# Editing a minibinder against a DUF1128 family protein

A phenylalanine sits on a strand of our target, a DUF1128 family protein from Bacillaceae, offering its flat, greasy ring to the helix of a 92-residue minibinder.

The target: MEVNSLISGDIEENAFVLTQFKHMKTQSVISRERLEALCDYLMKKVESGEQEHFITLNDQMPVRINHSEMEELLQELIDIRGKLS

The starting binder: GPPLNFLPKDGTMRGGTTTLKNGIIVSWSLDPDKPVKNKKVRLKIARIITDFFDKVAEEEEEEVVEEEEVVDEETGETYTVHLTSKPSFNIQ

Predicted complex (target, then binder):
Amino acid sequence: MEVNSLISGDIEENAFVLTQFKHMKTQSVISRERLEALCDYLMKKVESGEQEHFITLNDQMPVRINHSEMEELLQELIDIRGKLS
Amino acid sequence: GPPLNFLPKDGTMRGGTTTLKNGIIVSWSLDPDKPVKNKKVRLKIARIITDFFDKVAEEEEEEVVEEEEVVDEETGETYTVHLTSKPSFNIQ
């Protein structure tokens, strides 16, 4: 079930299985360590103020996100990180 | 490589396929023999790919086959981006 979310997925053990990013389906496993690194990196990118970013899913599928979506992504990842502990 | 990353380095952009939420399958590819080493060119290609996917997601365009050429203005090299969309279900 998805409502107004940039990402969707499942928590399995100590990892997040990303199943959807924006309008794209995927199956990407994000370890706890990678999730923490992503949050740190995204904080820096949000602070940069850049208005266009590209994220690649599984080194294959580029996804464009704007600044507002970057902020939303960061918040969603922070929430997921809290659930892994 | 990592499951989420910013643009891949050094010509690892070769192609991919996925299903959008609306059920339409989208794909892109590049010539595997011509790795894209210039970051500016990789960004242009990423924009082309993501613009196409956004349009398919928004307008539900099925059975599209497109080719877009990108020129590396520093070297003169050309890259052809192949883009397709297909329905998740076809009845013959």
């Amino acid at each position: 079930m998805e409502v107004n979310s940039l990402i969707s997925g499942d928590i399995e053990e100590n990892a997040f299985v990303l199943t959807q990013f924006k309008h794209m389906k995927t199956q990407s496993v994000i370890s706890r360590e990678r999730l923490e690194a992503l949050c740190d990196y995204l904080m820096k990118k949000v602070e940069s103020g850049e208005q266009e970013h590209f994220i690649t899913l599984n080194d294959q599928m580029p996804v464009r996100i704007n600044h507002s979506e970057m902020e939303e992504l960061l918040q969603e990842l922070i929430d997921i990180r809290g659930k892994l502990s | 490589g990592p499951p989420l990353n910013f643009l891949p380095k050094d010509g690892t952009m070769r192609g991919g396929t996925t299903t959008l939420k609306n059920g339409i399958i989208v794909s892109w590819s590049l010539d595997p023999d011509k790795p894209v080493k210039n970051k500016k060119v990789r960004l242009k290609i990423a924009r082309i790919i993501t613009d196409f996917f956004d349009k398919v997601a928004e307008e539900e365009e099925e059975e599209v086959v497109e080719e877009e050429e990108v020129v590396d203005e520093e070297t003169g090299e050309t890259y052809t981006v192949h883009l397709t969309s297909k329905p998740s279900f076809n009845i013959q």

That phenylalanine is F54. The binder's helix also covers target P62 and R64, its first strand runs alongside target H23 to K25, and its N-terminal loop reaches target L38 and T56. All structures and binding effects here are computed rather than measured. Each mutant is built on the best design so far, the template.

## P3V and I49P

Binder P3, in the N-terminal loop, grazes target T56, while I49 in the helix rests on target P62. Applied to the template, the pair is predicted to strongly disfavor binding. No reliable pose emerges. Proline lacks a backbone NH and may disrupt the helix, though neither edit is tested alone.

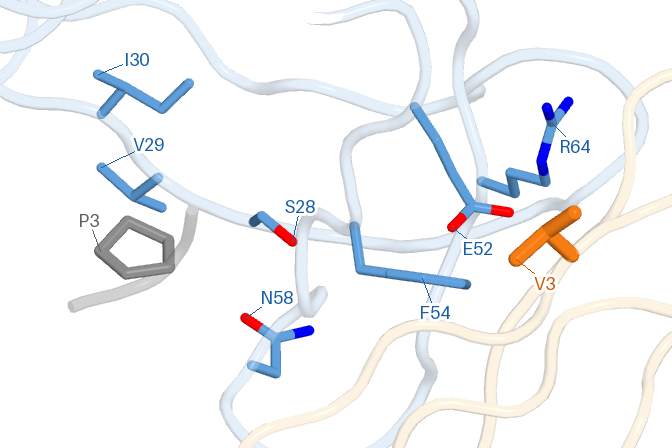
P3V laid onto the earlier pose near target S28, V29 and I30, with the old side chain gray, the new one orange and target residues blue. Here and below, any dashes link polar atoms that lie close in one sampled model; only those that persist from model to model count as bonds in the text.

## L4I and T19K

Binder L4 touches target L38 and I55, and strand residue T19 pairs backbones with target K25. In the model, this mutant performs on par with the template, which stays. I4 meets target L18, F21 and L38, apparently trading one greasy contact for another. K19 keeps the backbone bond, which needs no particular side chain.

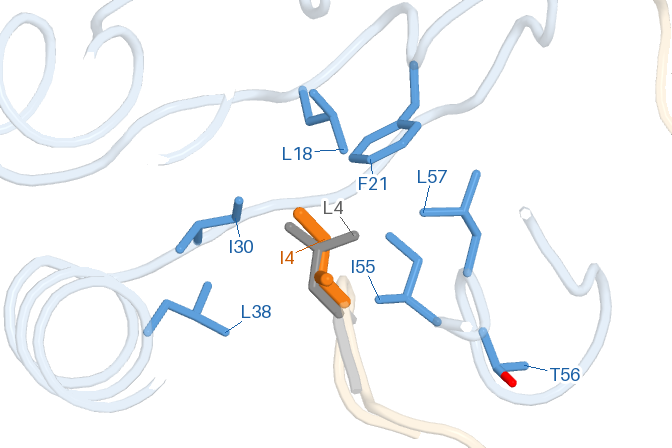
L4I among target L18, F21, L38 and I55.

## P2A and F53Y

Binder P2 brushes target R34 and D59, and helix residue F53 lies against target M24 and M61. These edits are expected to leave affinity intact, and are not kept. Y53 covers the same methionines, as a similar ring might. A2 adds backbone bonds to target N58 and D59 without evident benefit.

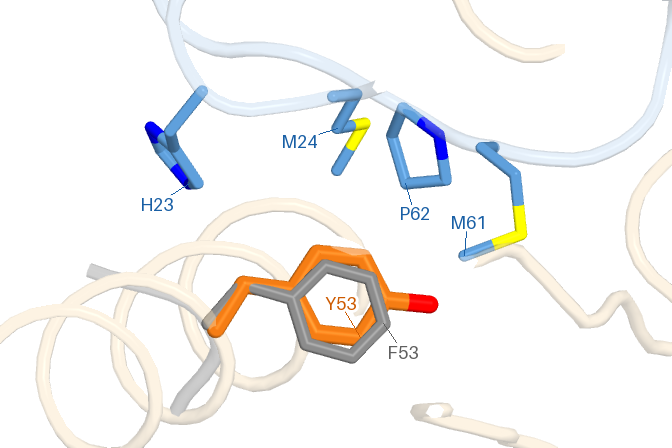
F53Y beside target M24 and M61.

## L20Q and R47N

On the binder's strand, L20 contacts target H23 and M24. On its helix, R47 leans on target F54 and forms a salt bridge with E52. Carrying both edits, the binder is predicted to bind no differently, so the template stands. The glutamine makes little contact and the salt bridge goes, but N47 hydrogen-bonds to target R64, perhaps compensating.

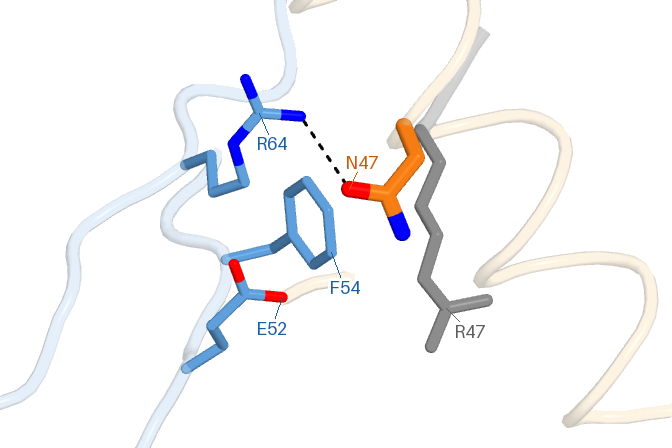
R47N with target E52, F54 and R64.

## L7I and D33S

Both are binder loop positions: L7 skims target T56, and D33 has no lasting contact. Predicted affinity improves, and this mutant becomes the template. I7 bonds to the backbone of target F54 and nestles against F54, I55, T56 and P62. Beta-branched isoleucine favors an extended backbone, which may encourage that pairing. S33 still makes no steady contact, though it could contribute indirectly.

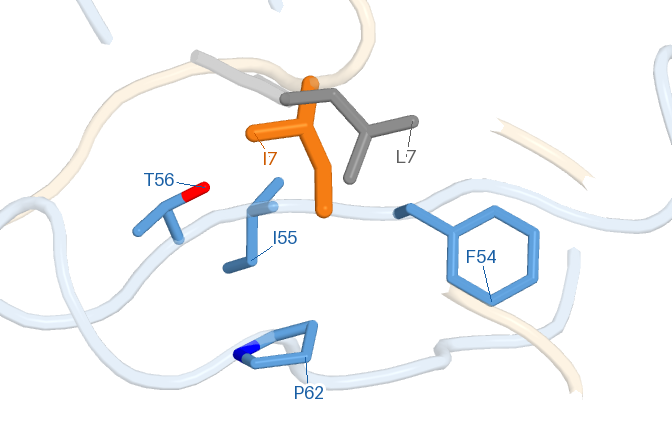
L7I against target F54, I55, T56 and P62.

## L20R and K21G

Binder L20 touches target H23, while K21 lies against target Q20 and H23 and bonds to the latter's backbone. In the model, these edits disfavor binding. R20 makes only glancing contact, and G21 keeps just the backbone bond. Lost packing around the histidine is a plausible cause.

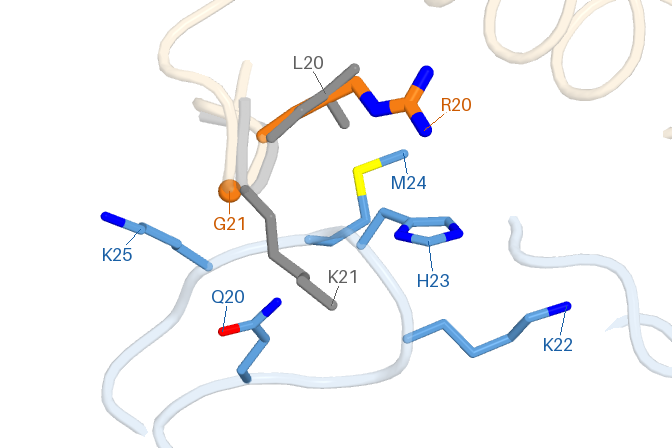
L20R and K21G near target Q20, H23 and M24.

## I49T and D54N

In the binder's helix, I49 sits on target P62 and D54 forms a salt bridge with target R64. The mutant's computed performance is worse than the template's. T49 still reaches the proline, while N54 bonds to target H23 instead. A less hydrophobic contact, the missing charge pair, or both may be responsible.

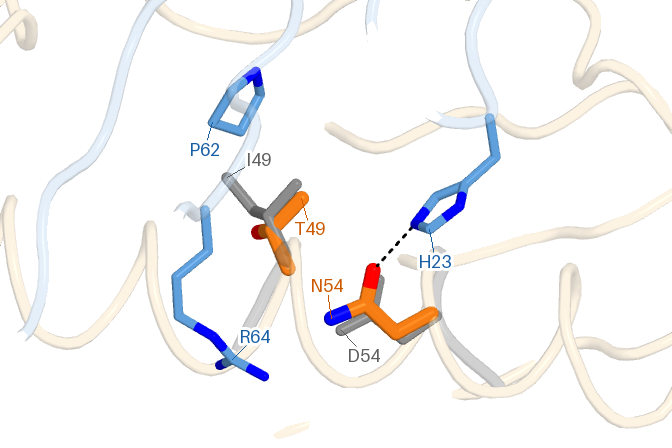
I49T and D54N with target H23, P62 and R64.

## P2N and P3S

Binder P2 hardly engages, but P3 now rests on target V29 and I30 and pairs backbones with N58. The edits are expected to lower affinity. Both new residues only brush the target, and the N58 bond disappears. Proline's rigid ring may have held this stretch in place.

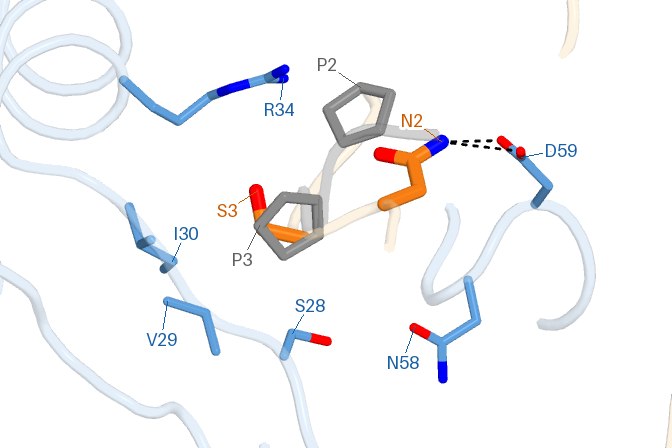
P2N and P3S near target V29, I30 and N58.

## L43G and T50S

Binder helix residues L43 and T50 both touch target F54, and T50 also contacts target P62 through R64. With these edits, the binder is predicted to be far weaker than the template. Neither replacement makes much contact. Smaller side chains probably leave this surface uncovered, and glycine may loosen the helix.

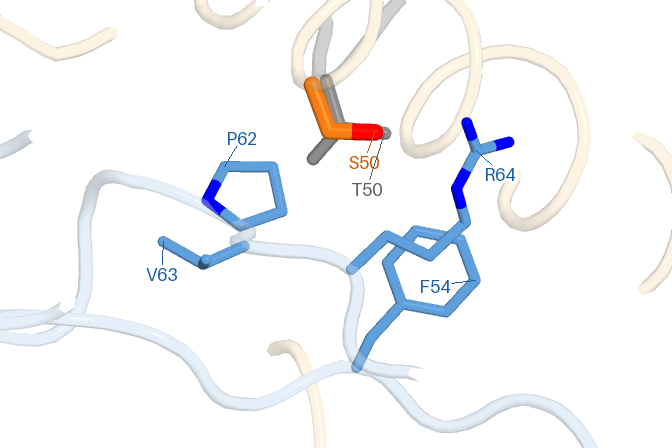
T50S facing target F54, P62, V63 and R64.

## K21R and R47I

Binder K21 lies against target Q20 and H23, and R47 pairs with target E52. Predicted affinity falls sharply. R21 preserves its contacts, whereas I47 keeps target F54 but loses the salt bridge, and several N-terminal contacts slip. Unlike the earlier asparagine, isoleucine offers no polar bond in exchange, which may matter.

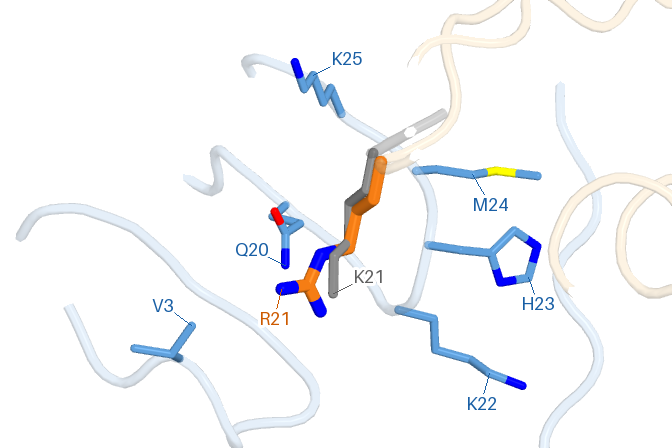
K21R beside target Q20 and H23.

## L4M and F53L

Binder L4 now fills a hydrophobic patch of target L18, F21, I30, L38, I55 and L57, while F53 spans target M24 and M61. The pair is modelled as disfavoring binding. M4 loses target I30 and I55, and L53 loses M24. Both remain greasy, suggesting that shape matters too.

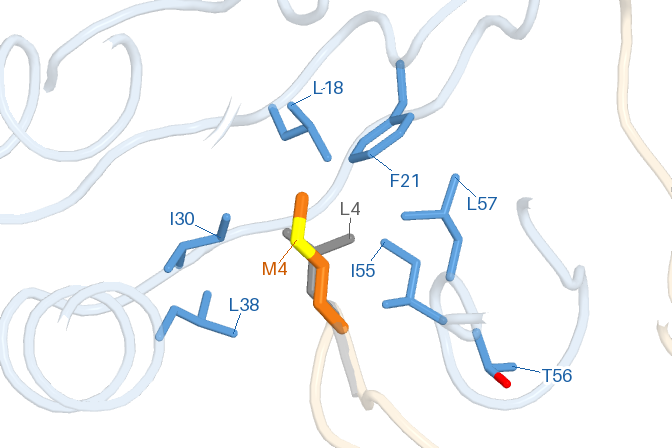
L4M among target L18, F21, I30, L38 and I55.

## N5I and L43W

Binder N5 hydrogen-bonds to target R34 and the T56 backbone, and L43 touches target F54. This mutant performs far worse in the model. I5 gives up those bonds to meet target I30, L38 and L57, while W43 contacts target H53 and F54. Binder P3 and L4 lose contacts, so I5 may be displacing its neighbors, though tryptophan's bulk could also hurt.

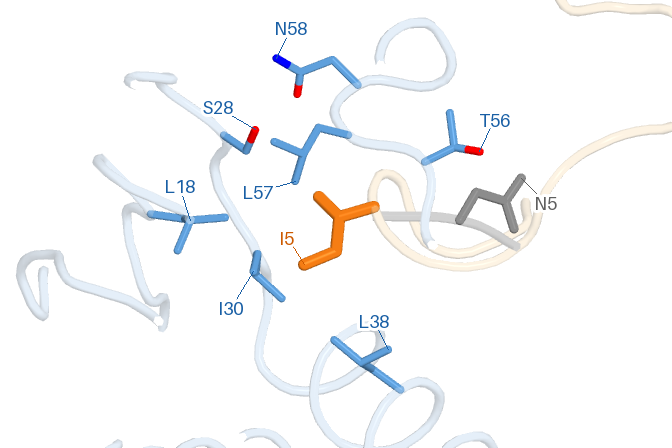
N5I near target I30, L38, T56 and L57.

## G15T and W28D

On the binder's strands, G15 grazes target Q60, while W28 bonds to the Q60 backbone and covers Q60 through P62. The edits are expected to lower affinity greatly. T15 remains peripheral, and D28 scarcely reaches target M61. A small, charged group is probably a poor substitute for a broad ring over methionine and proline.

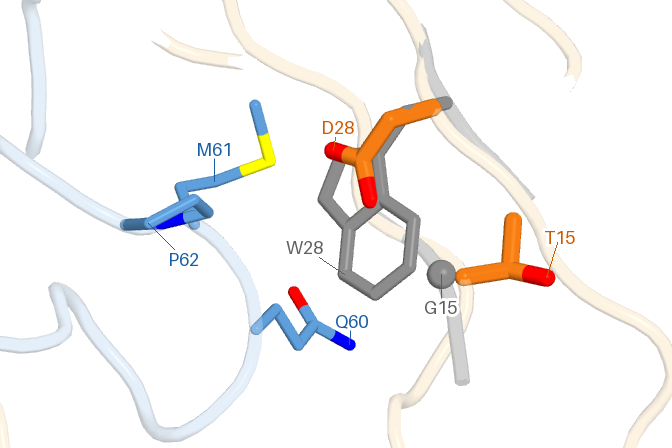
W28D and G15T with target Q60, M61 and P62.

## T18V and T50N

Binder T18 touches target M24 and M61 and bonds to the K25 backbone. T50 contacts target F54 and P62 through R64, hydrogen-bonding to the arginine. Carrying both edits, the binder is predicted to be stronger and becomes the template.

V18 gives up its hydrogen bond but keeps both methionines, which plausibly suit a nonpolar neighbor. N50 bonds to the backbone of target P62 and R64, and its amide, both donor and acceptor, seems well matched to a strand edge. Either edit could account for the gain.

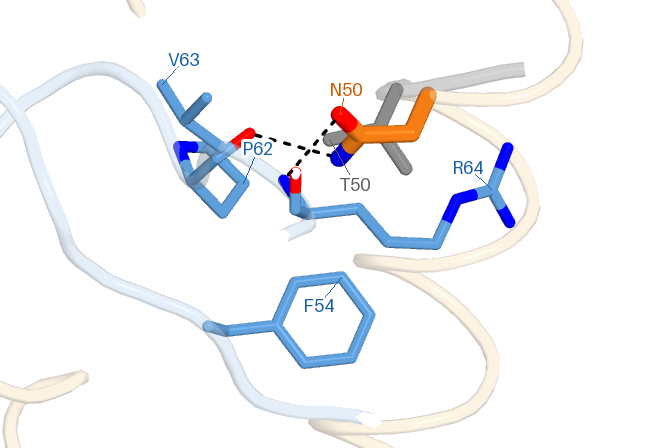
T50N alongside target P62, V63 and R64.

## K21Q and R47H

Binder K21 contacts target Q20 and H23, and R47 contacts target E52 and F54. Computed affinity diminishes. Q21 adds a hydrogen bond to target Q20, and H47 swaps the salt bridge for a bond to target R64. A similar swap was tolerated with asparagine, so the contacts don't fully explain this loss.

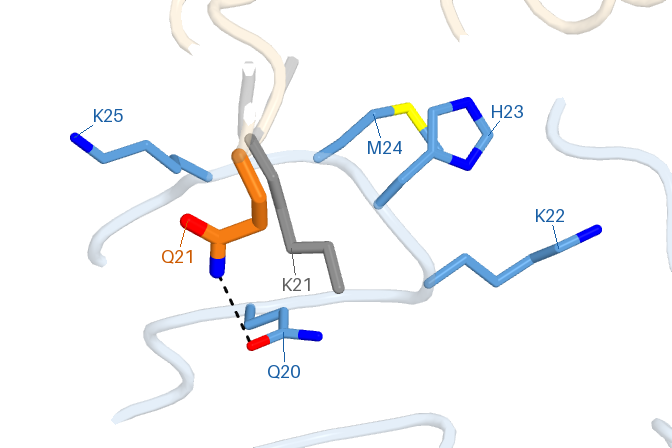
K21Q beside target Q20 and H23.

## L20Y and N50W

Binder L20 rests on target H23 and M24, and N50 bonds to the target backbone at P62 and R64. These edits are predicted to disfavor binding heavily. The model finds no dependable pose. The larger rings may simply not fit, and tryptophan cannot reproduce the amide's bonding.

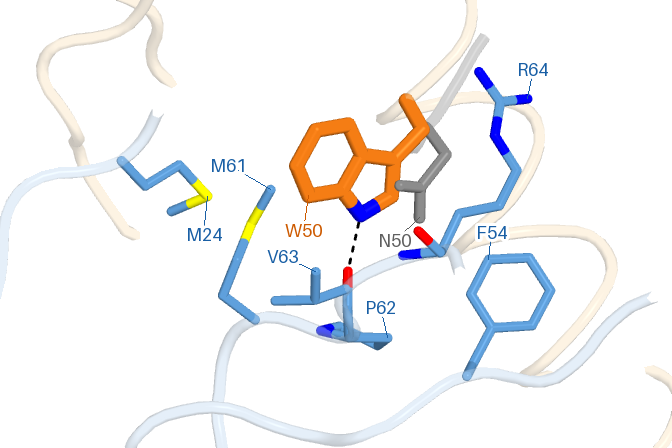
N50W with target F54, P62, V63 and R64.

## P3A and N50T

Binder P3 touches target S28 and I30 and bonds to N58, while N50 holds the target's strand edge. The mutant's modelled performance is far below the template's. A3 loses steady contact, and T50 resumes its old contacts without the backbone bonds. The drop exceeds the earlier gain with T18V and T50N, hinting that losing the proline also costs something.

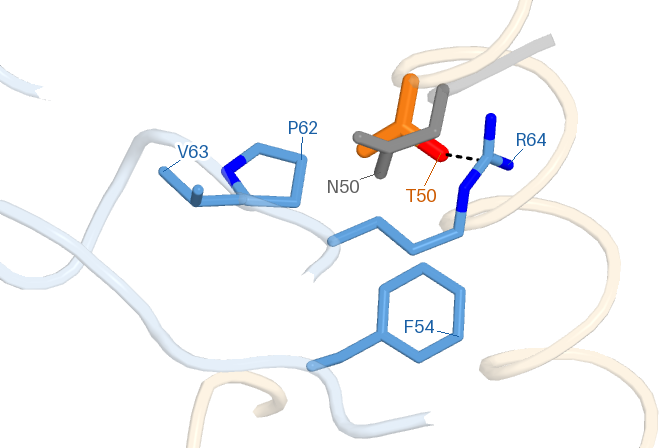
N50T facing target F54, P62 and R64.

## N5G and R47K

Binder N5 pairs backbones with target T56, and R47 engages target E52 and F54. The edits are expected to reduce affinity. G5 loses its bonds, perhaps through added flexibility. K47 keeps a positive charge but sits near target R64, where like charges may repel.

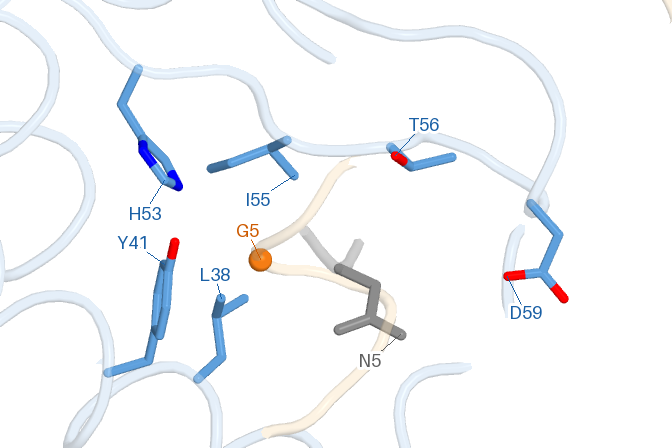
N5G near target L38, I55 and T56.

## What this target wants

The best design carries L7I, D33S, T18V and T50N. It is predicted to bind far better than the start, with a confidently modelled interface.

Its sequence: GPPLNFIPKDGTMRGGTVTLKNGIIVSWSLDPSKPVKNKKVRLKIARIINDFFDKVAEEEEEEVVEEEEVVDEETGETYTVHLTSKPSFNIQ

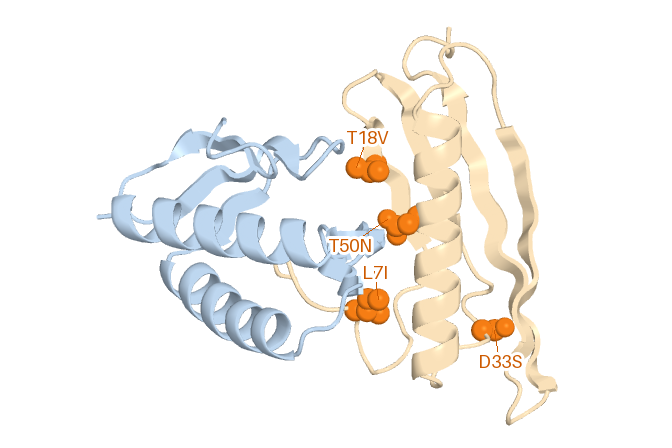
The final complex, with the target pale blue, the binder pale orange and side chains changed from the start as orange spheres.

In the binder's N-terminal loop, the predictions favor proline at 3, leucine or isoleucine at 4 for the hydrophobic patch, asparagine at 5 pairing with target T56, and isoleucine at 7 against target F54 and P62. In and beside the strands, they favor valine at 18 on the target's methionines, lysine at 21 by target H23, and tryptophan at 28 over target M61 and P62.

Along the helix, they favor L43 and I49 covering target F54 and P62, an aromatic ring at 53, and asparagine at 50 bonding to the target backbone. Binder R47 and D54 complement target E52 and R64, although asparagine is tolerated at 47 alongside L20Q.

Because the edits come in pairs, these preferences are inferences. With that caution, the predictions argue against proline or glycine in the helix, much smaller or bulkier side chains at 43 and 50, a small acid at 28, and positive charge close to target R64.